Side-chain changes in a minibinder against a Blastococcus anti-sigma factor antagonist

The target was an anti-sigma factor antagonist from Blastococcus, or possibly one domain of it.

Target sequence: MDRTQTRDSGDTSGVRQFVADDLLGVEVAPSNGGAMVTVSPTGEVDFLTAAVLRSALLSCLQPPCTHVIVDLDEVTFLNCAGLTVLAEARHLAEADGIRLTLRGGQLAVRRPLQLTGLWARLTASPG

Starting binder sequence: MSKDSMKLYLKLLALLAVKVYEKKSGEISPEELAEYEKFMKKSAEDLKAEASKFSSEEKKEIFESLKKDESGEDDEYVEKALAAIEEIVFN

Predicted structure:
């Protein structure tokens, strides 16, 4: 039974899916020949689901990828576990010369990112 | 979660606690405050569950490392926030 190999690109052109039960889904969608990857979590990011988001982000931090965009529009809740994953991903991306940026997000998701300084760091040029 | 990840988690949580406290002294809507309280409560619950996976010696090592952070030495408010968070981790 090969269901753990899973949904992460078998039926779509390069698009992958990472899932944590019915709590979080993460779509990983390459474009520009893989140079750009859009990571789109849907649902809640907390201690139970953060490992799935981490795995999705880590899956992008390799050639040919030079730019990862994290689209927060479908995130309904994000706590400190989510902040930690994003901060770790930024650090790892920078070490490999990969740009990681955020876009979108409800105010409840963006405000903690703004207050900690992560929003500014992840919406501006690396620097 | 690794010790480095836990350290980063604790730094972010402490920083946010200080920033929320500062906003309470200024302009914050009740709705925005409720959002931060939910964030902090869920983060504390997750922290307690995740921290239980570390030995008491590992937890002590993590907090000692945070106290030695050069930028945190002058920040009394961050130190107070870390002390409160440490109480949550051990209770």

All structures were generated by modelling, and the effects on binding were predicted from them rather than measured.

Candidate 1 combined V20->L in helix 1 of the binder with K38->E in helix 2, and was predicted to bind more weakly than the starting design, the initial incumbent. Binder V20 had only grazed target L115, while binder K38 had rested against target F77. Neither replacement kept a steady contact. A glutamate may be poorly suited to a site near the acidic target residue E44, although the two changes were not separated.

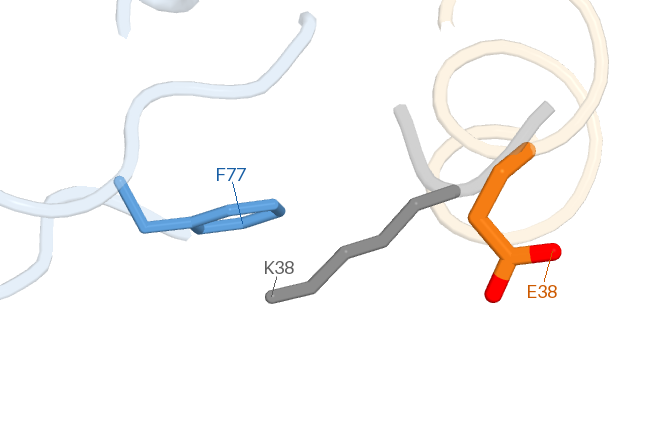
K38->E beside target F77, with the old side chain in gray, the new one in orange and the target in blue. Here and below, any dashes link polar atoms that lie close in one sampled model; some don't hold up in repeat predictions, and the text doesn't count them.

Candidate 2 carried K42->A and E50->D, both in helix 2, and was predicted to bind far more weakly than the incumbent. Binder K42 had formed a salt bridge with target D46 and lain against target F77, and binder E50 had touched target F47. The variant could not be placed reliably on the target. Alanine removes both the charge and the long aliphatic stem of lysine, a plausible cost, but the shortening at position 50 may also have contributed.

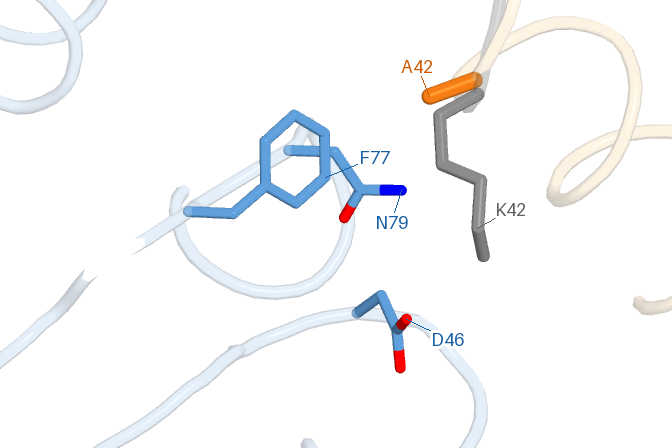
K42->A, overlaid on the incumbent's pose, with target D46, F77 and N79.

With E35->R in helix 2, candidate 3 was predicted to bind far more weakly. Binder E35 had packed against target A108 and paired with the positive charge of target R111. No dependable binding mode emerged for the variant, probably because the change turned an attraction into a repulsion between two arginines.

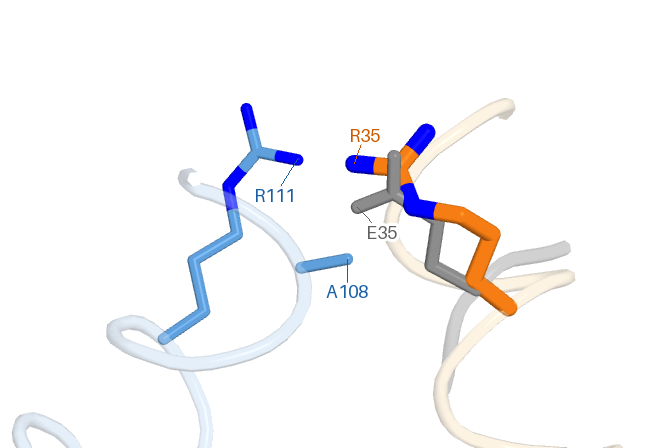
E35->R, superimposed on the incumbent's pose, with target A108 and R111.

Candidate 4 introduced L12->F in helix 1, and predicted binding was much weaker. Binder L12 had contacted target L83 and T116. The phenylalanine kept both and also reached target T84 and A87. Elsewhere, binder S43 gained packing against target C80, and binder K23 lost its contact with target L115. These differences did not explain so large a drop.

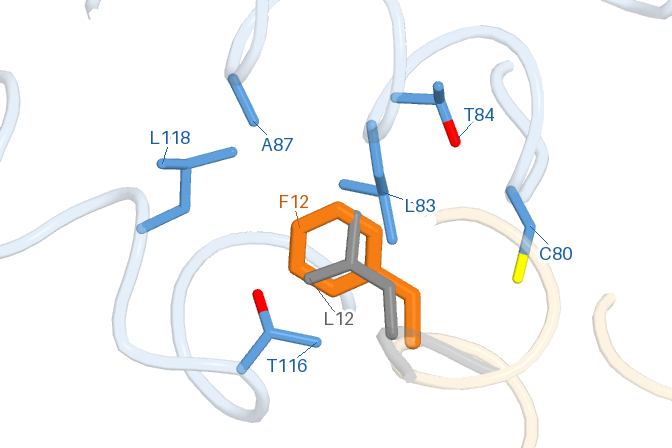
L12->F among target C80, L83, T84, A87, T116 and L118.

Candidate 5, bearing K42->L alone, was predicted to bind far more weakly. The model gave it no reliable placement. Leucine could in principle replace the lysine's hydrophobic contact with target F77, but it is shorter, branched and unable to pair with target D46. This suggested that binder position 42 needed a long, positively charged side chain.

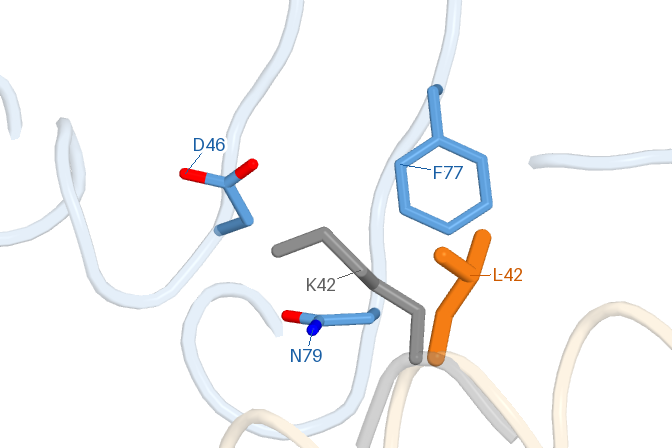
K42->L, laid over the incumbent's pose, with target D46, F77 and N79.

Candidate 6 made the change K38->R and was predicted to bind more tightly, so it became the incumbent. The arginine lay against target F77 as the lysine had. In helix 1, binder L8 gained a contact with target E88, and binder L12 with target T84. The flat guanidinium group may suit an aromatic neighbour better than lysine's amine does, though the contacts did not establish this.

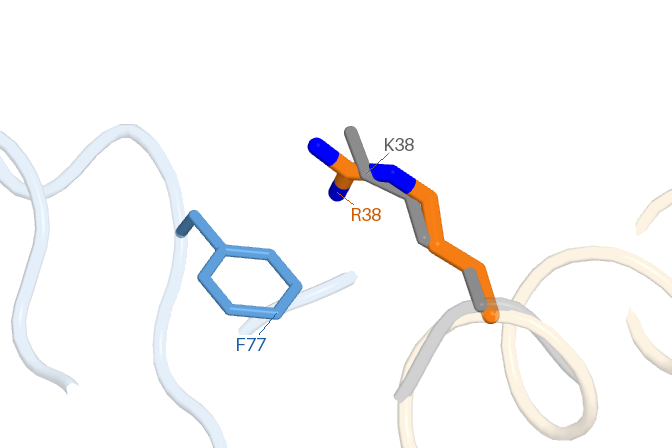
K38->R next to target F77.

Candidate 7 added Y9->E and K23->F, both in helix 1, to the R38 design. It was predicted to bind far more weakly. Binder Y9 had covered target C80, A81 and T84, and binder K23 had touched target L115, but the variant yielded no trustworthy complex. Putting a carboxylate in place of an aromatic ring over small, uncharged residues was a likely liability, although its effect could not be separated from that of K23->F.

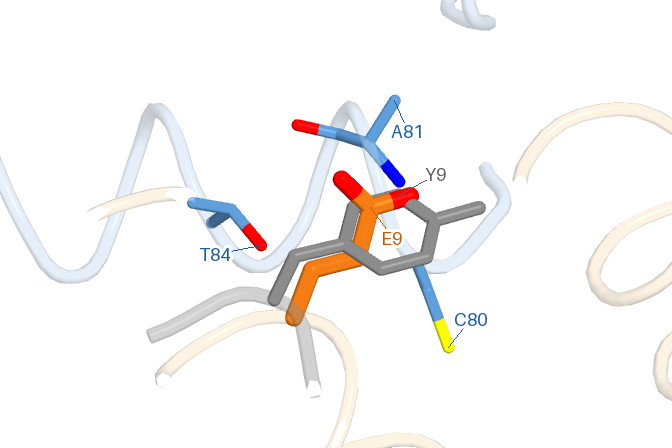
Y9->E with target C80, A81 and T84.

In candidate 8, L8->G was paired with L12->F, and the design was predicted to bind much more weakly. Binder L8 had packed against target T84, A87 and E88, and binder L12, a helical turn away, against target L83, T84 and T116. The variant's position on the target was uncertain. Glycine removes the side chain and tends to destabilize a helix, but L12->F had already been costly alone, so the loss could not be assigned to glycine.

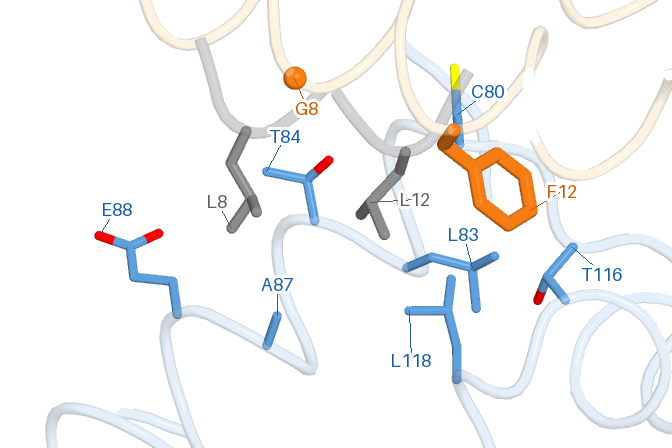
L8->G and L12->F with target C80, L83, T84, A87, E88, T116 and L118.

Candidate 9 combined E35->D and K42->R in helix 2 and was predicted to bind more tightly. Both changes were carried forward with R38 in the new incumbent. Binder D35 preserved the contact with target A108 and the salt bridge to target R111, although binder E32 lost its own bridge to that arginine. In the preceding incumbent, binder K42 had only packed against target F77. R42 kept that packing, formed salt bridges with target E44 and D46, and made a backbone hydrogen bond with target N79. Binder R38 also paired with target E44 in this design. Arginine's capacity to engage several polar partners offered a reasonable explanation, but neither change was tested alone.

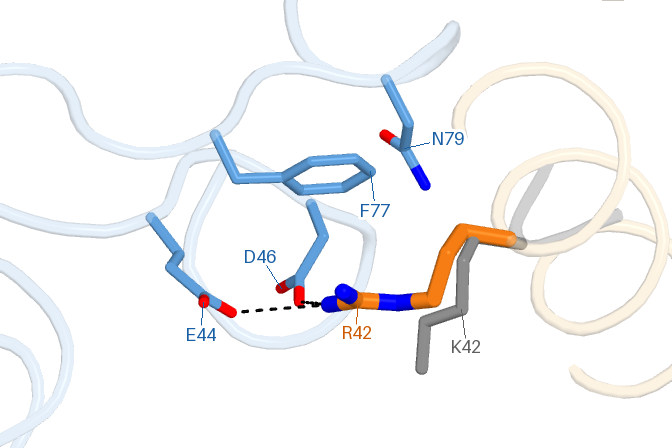
K42->R with target E44, D46, F77 and N79.

For candidate 10, I85->V in helix 4 of the binder left predicted binding essentially unchanged, and the change was not retained. Neither side chain made a steady contact with the target, as would fit a conservative substitution away from the interface.

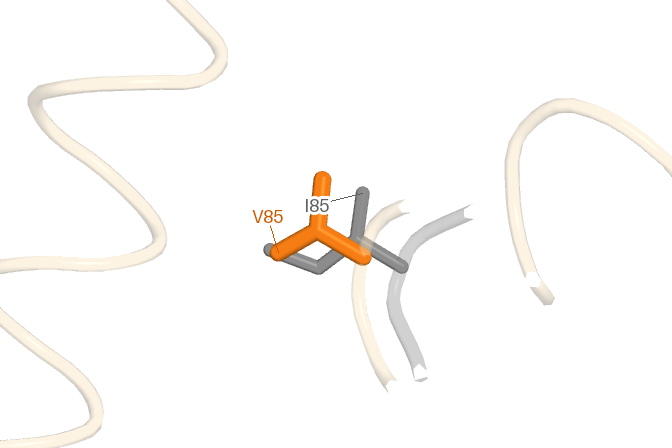
I85->V, with no target residue close enough to be drawn.

Candidate 11 carried Y36->L and E50->L in helix 2 and was predicted to bind about as tightly as the incumbent, which stayed in place. Binder Y36 had touched target R111 and L115, whereas the leucine reached only L115. Binder L50 lay against target F47 as the glutamate had, suggesting that this contact did not require a charge. Binder L12 also gained a contact with target T116, while binder L13 lost one with target C80.

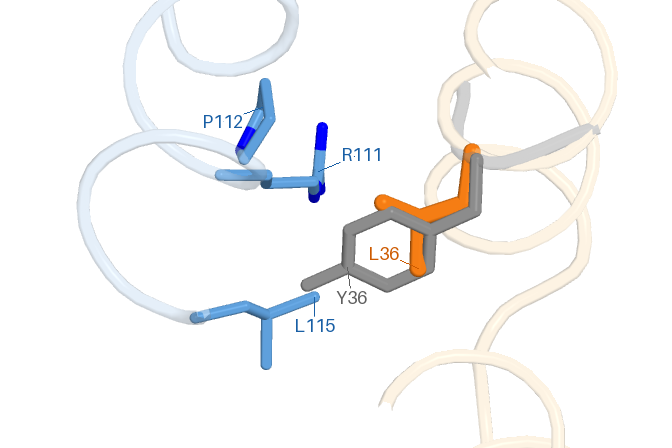
Y36->L with target R111, P112 and L115.

Candidate 12 contained Y36->L alone. Predicted binding was about the same, and the incumbent kept its tyrosine. The leucine again held target L115 and gave up target R111, implying that the aromatic ring and its contact with that arginine were dispensable.

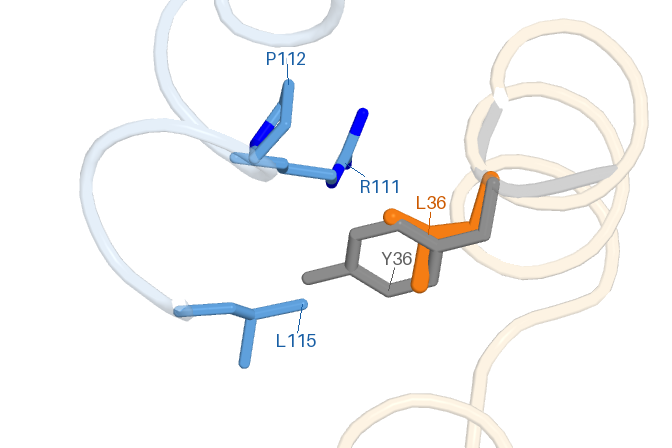
Y36->L beside target R111, P112 and L115.

Candidate 13, with Y9->T in helix 1 and S43->Y in helix 2, was predicted to bind far more weakly. Binder Y9 had covered target C80, A81 and T84, while binder S43 had sat against target C80 and hydrogen-bonded to its backbone. No convincing arrangement was found for the variant. Threonine may have covered too little of this patch, tyrosine may have been too large for the serine's place, or both.

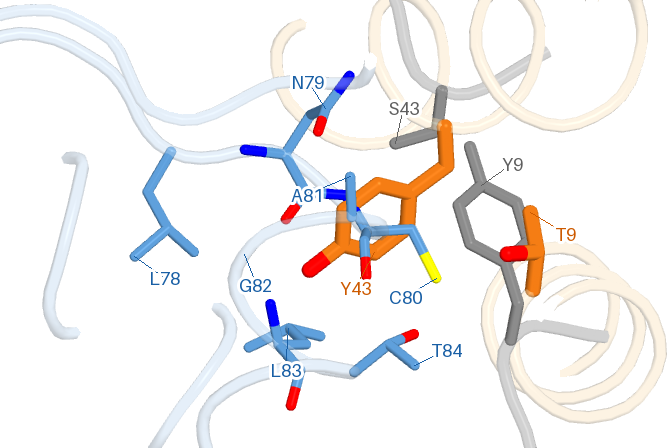
S43->Y and Y9->T, overlaid on the incumbent's pose, with target L78 through T84.

Candidate 14 joined L12->F to A49->I in helix 2, with no appreciable difference in predicted binding, and neither change was kept. Binder F12 added target A87 and T116 to the leucine's contacts with target L83 and T84, while binder L8 lost target A87. Binder I49 packed against target F47, which alanine had scarcely reached. The large penalty of candidate 4 did not recur. Either I49 compensated or the changes already adopted in helix 2 made phenylalanine tolerable, and the comparison could not distinguish these possibilities.

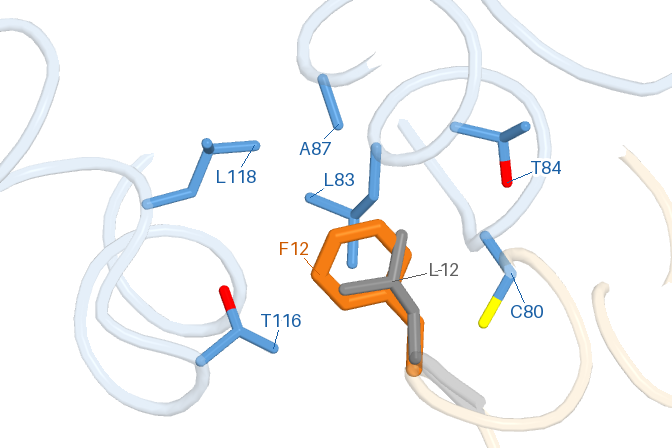
L12->F with target C80, L83, T84, A87, T116 and L118.

The helix 1 changes L13->M and K19->F made up candidate 15, which was predicted to bind more weakly. Binder M13 only brushed target C80, against which the leucine had packed. Binder F19 kept the lysine's contact with target L115, but binder K23 lost that contact, and target R111 lost both its salt bridge with binder D35 and its packing with binder Y36. The ring may have disturbed this region, although looser packing at position 13 could also have been responsible.

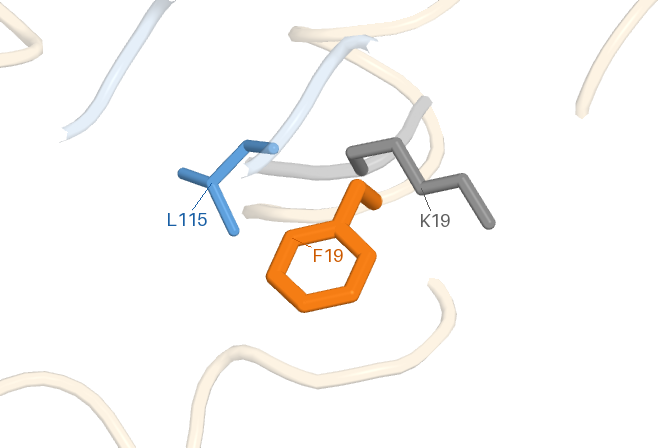
K19->F beside target L115.

Candidate 16 introduced L13->H and was predicted to bind more weakly. The histidine contacted target T116 instead of target C80. Binder L8, K23 and E32 lost their contacts with target A87, L115 and R111, respectively. Both replacements of L13 had thus loosened its contact with target C80, suggesting that a branched aliphatic side chain fitted there better than a polar ring or a flexible methionine.

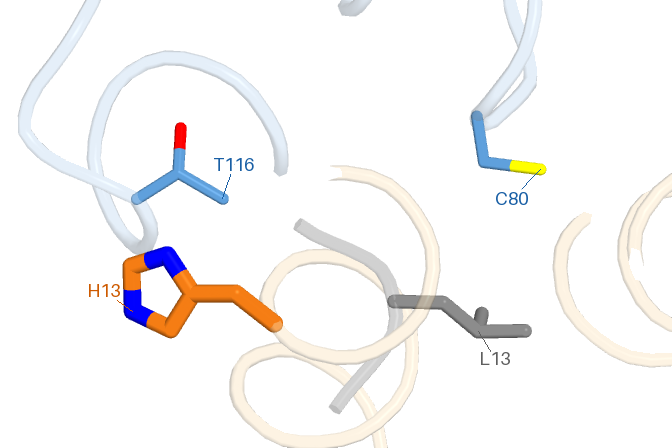
L13->H with target C80 and T116.

With F39->E in helix 2, candidate 17 was predicted to bind far more weakly. Binder F39 had nestled among target L78, N79, C80, L83 and P112, and the variant could not be positioned with confidence. The change presumably removed extensive packing and placed a charge in a largely nonpolar site.

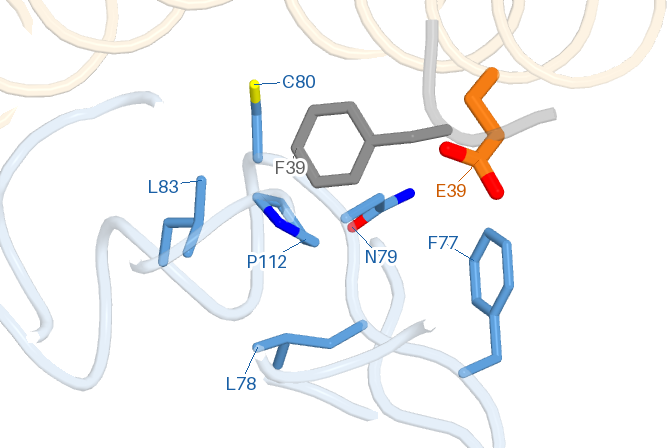
F39->E among target F77, L78, N79, C80, L83 and P112.

Candidate 18 combined Y36->L with the reversion R38->K. It was predicted to bind about as tightly as the incumbent and was not adopted. Binder L36 contacted target P112 and L115 in place of R111 and L115, and binder K38 kept target F77 but lacked the salt bridge to target E44. The bridge to target R111 passed from binder D35 to binder E32, which also reached target L107. Binder L12 gained target T116, and binder K23 lost target L115. The advantage of arginine in candidate 6 therefore appeared to depend on the surrounding residues.

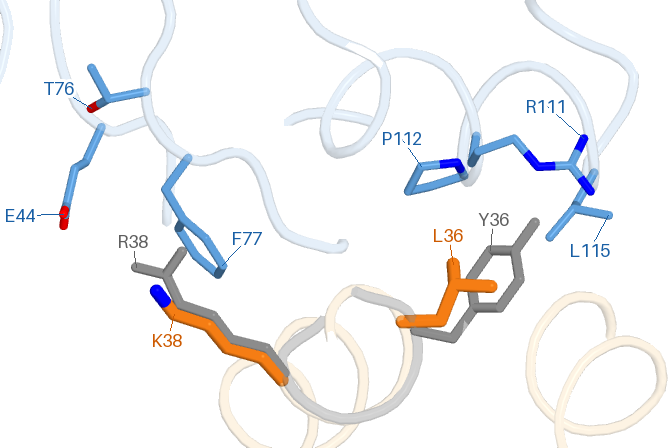
Y36->L and R38->K with target E44, T76, F77, R111, P112 and L115.

Candidate 19 carried L8->Y in helix 1 and was predicted to bind more weakly. Binder L8 had packed against target T84 and A87, whereas the tyrosine lay against target E88. Binder L12 lost target T84, and binder L13 lost target C80. The larger ring probably did not fit the leucine's site and unsettled neighbouring contacts along the helix.

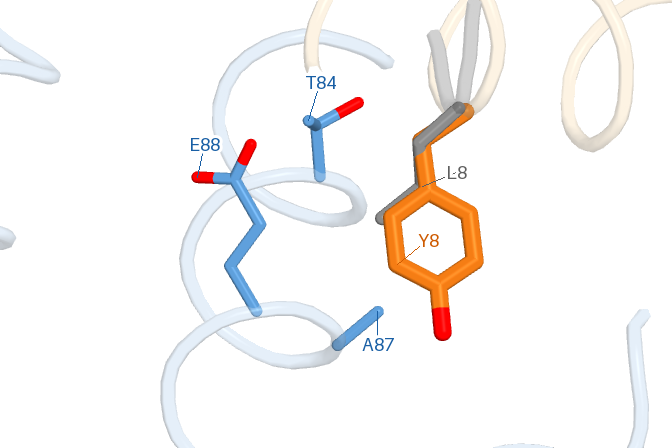
L8->Y with target T84, A87 and E88.

The best design overall was candidate 9, which carried E35->D, K38->R and K42->R. Its interface was modelled with confidence, and it was predicted to bind far more tightly than the starting design.

Final binder sequence: MSKDSMKLYLKLLALLAVKVYEKKSGEISPEELADYERFMKRSAEDLKAEASKFSSEEKKEIFESLKKDESGEDDEYVEKALAAIEEIVFN

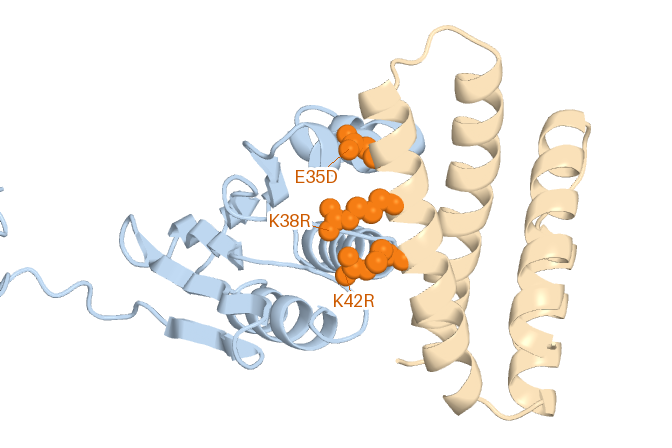
The whole final complex, with the target in pale blue, the binder in pale orange and the side chains changed by E35->D, K38->R and K42->R as orange spheres.

Taken together, the predictions favored a hydrophobic centre flanked by complementary charges. At the centre, binder F39 occupied the site between target L78, C80, L83 and P112, while binder L8, Y9, L12 and L13 covered the target helix from C80 to A87. Leucine was preferred at positions 8 and 13 and was the safer choice at 12. Support for aromatic Y9 and small, hydrogen-bonding S43 came only from paired changes. On one flank, long cationic residues at binder positions 38 and 42, both arginine in the best design, met target E44, D46 and F77. On the other, an acidic residue at binder position 35 met target R111. Binder S5, L15, L16, E32 and D46 also made contacts but were never varied.

Leucine was tolerated at binder positions 36 and 50, and valine at 85. The predictions disfavored a negative charge at 39, a positive charge at 35, loss of the cation at 42, tyrosine at 8 and histidine at 13. Acidic residues at 9 and 38 were also suspect, though each was tried only alongside another change. Added aromatic bulk on helix 1 never gave a design predicted to bind more tightly, even when it reached more of the target.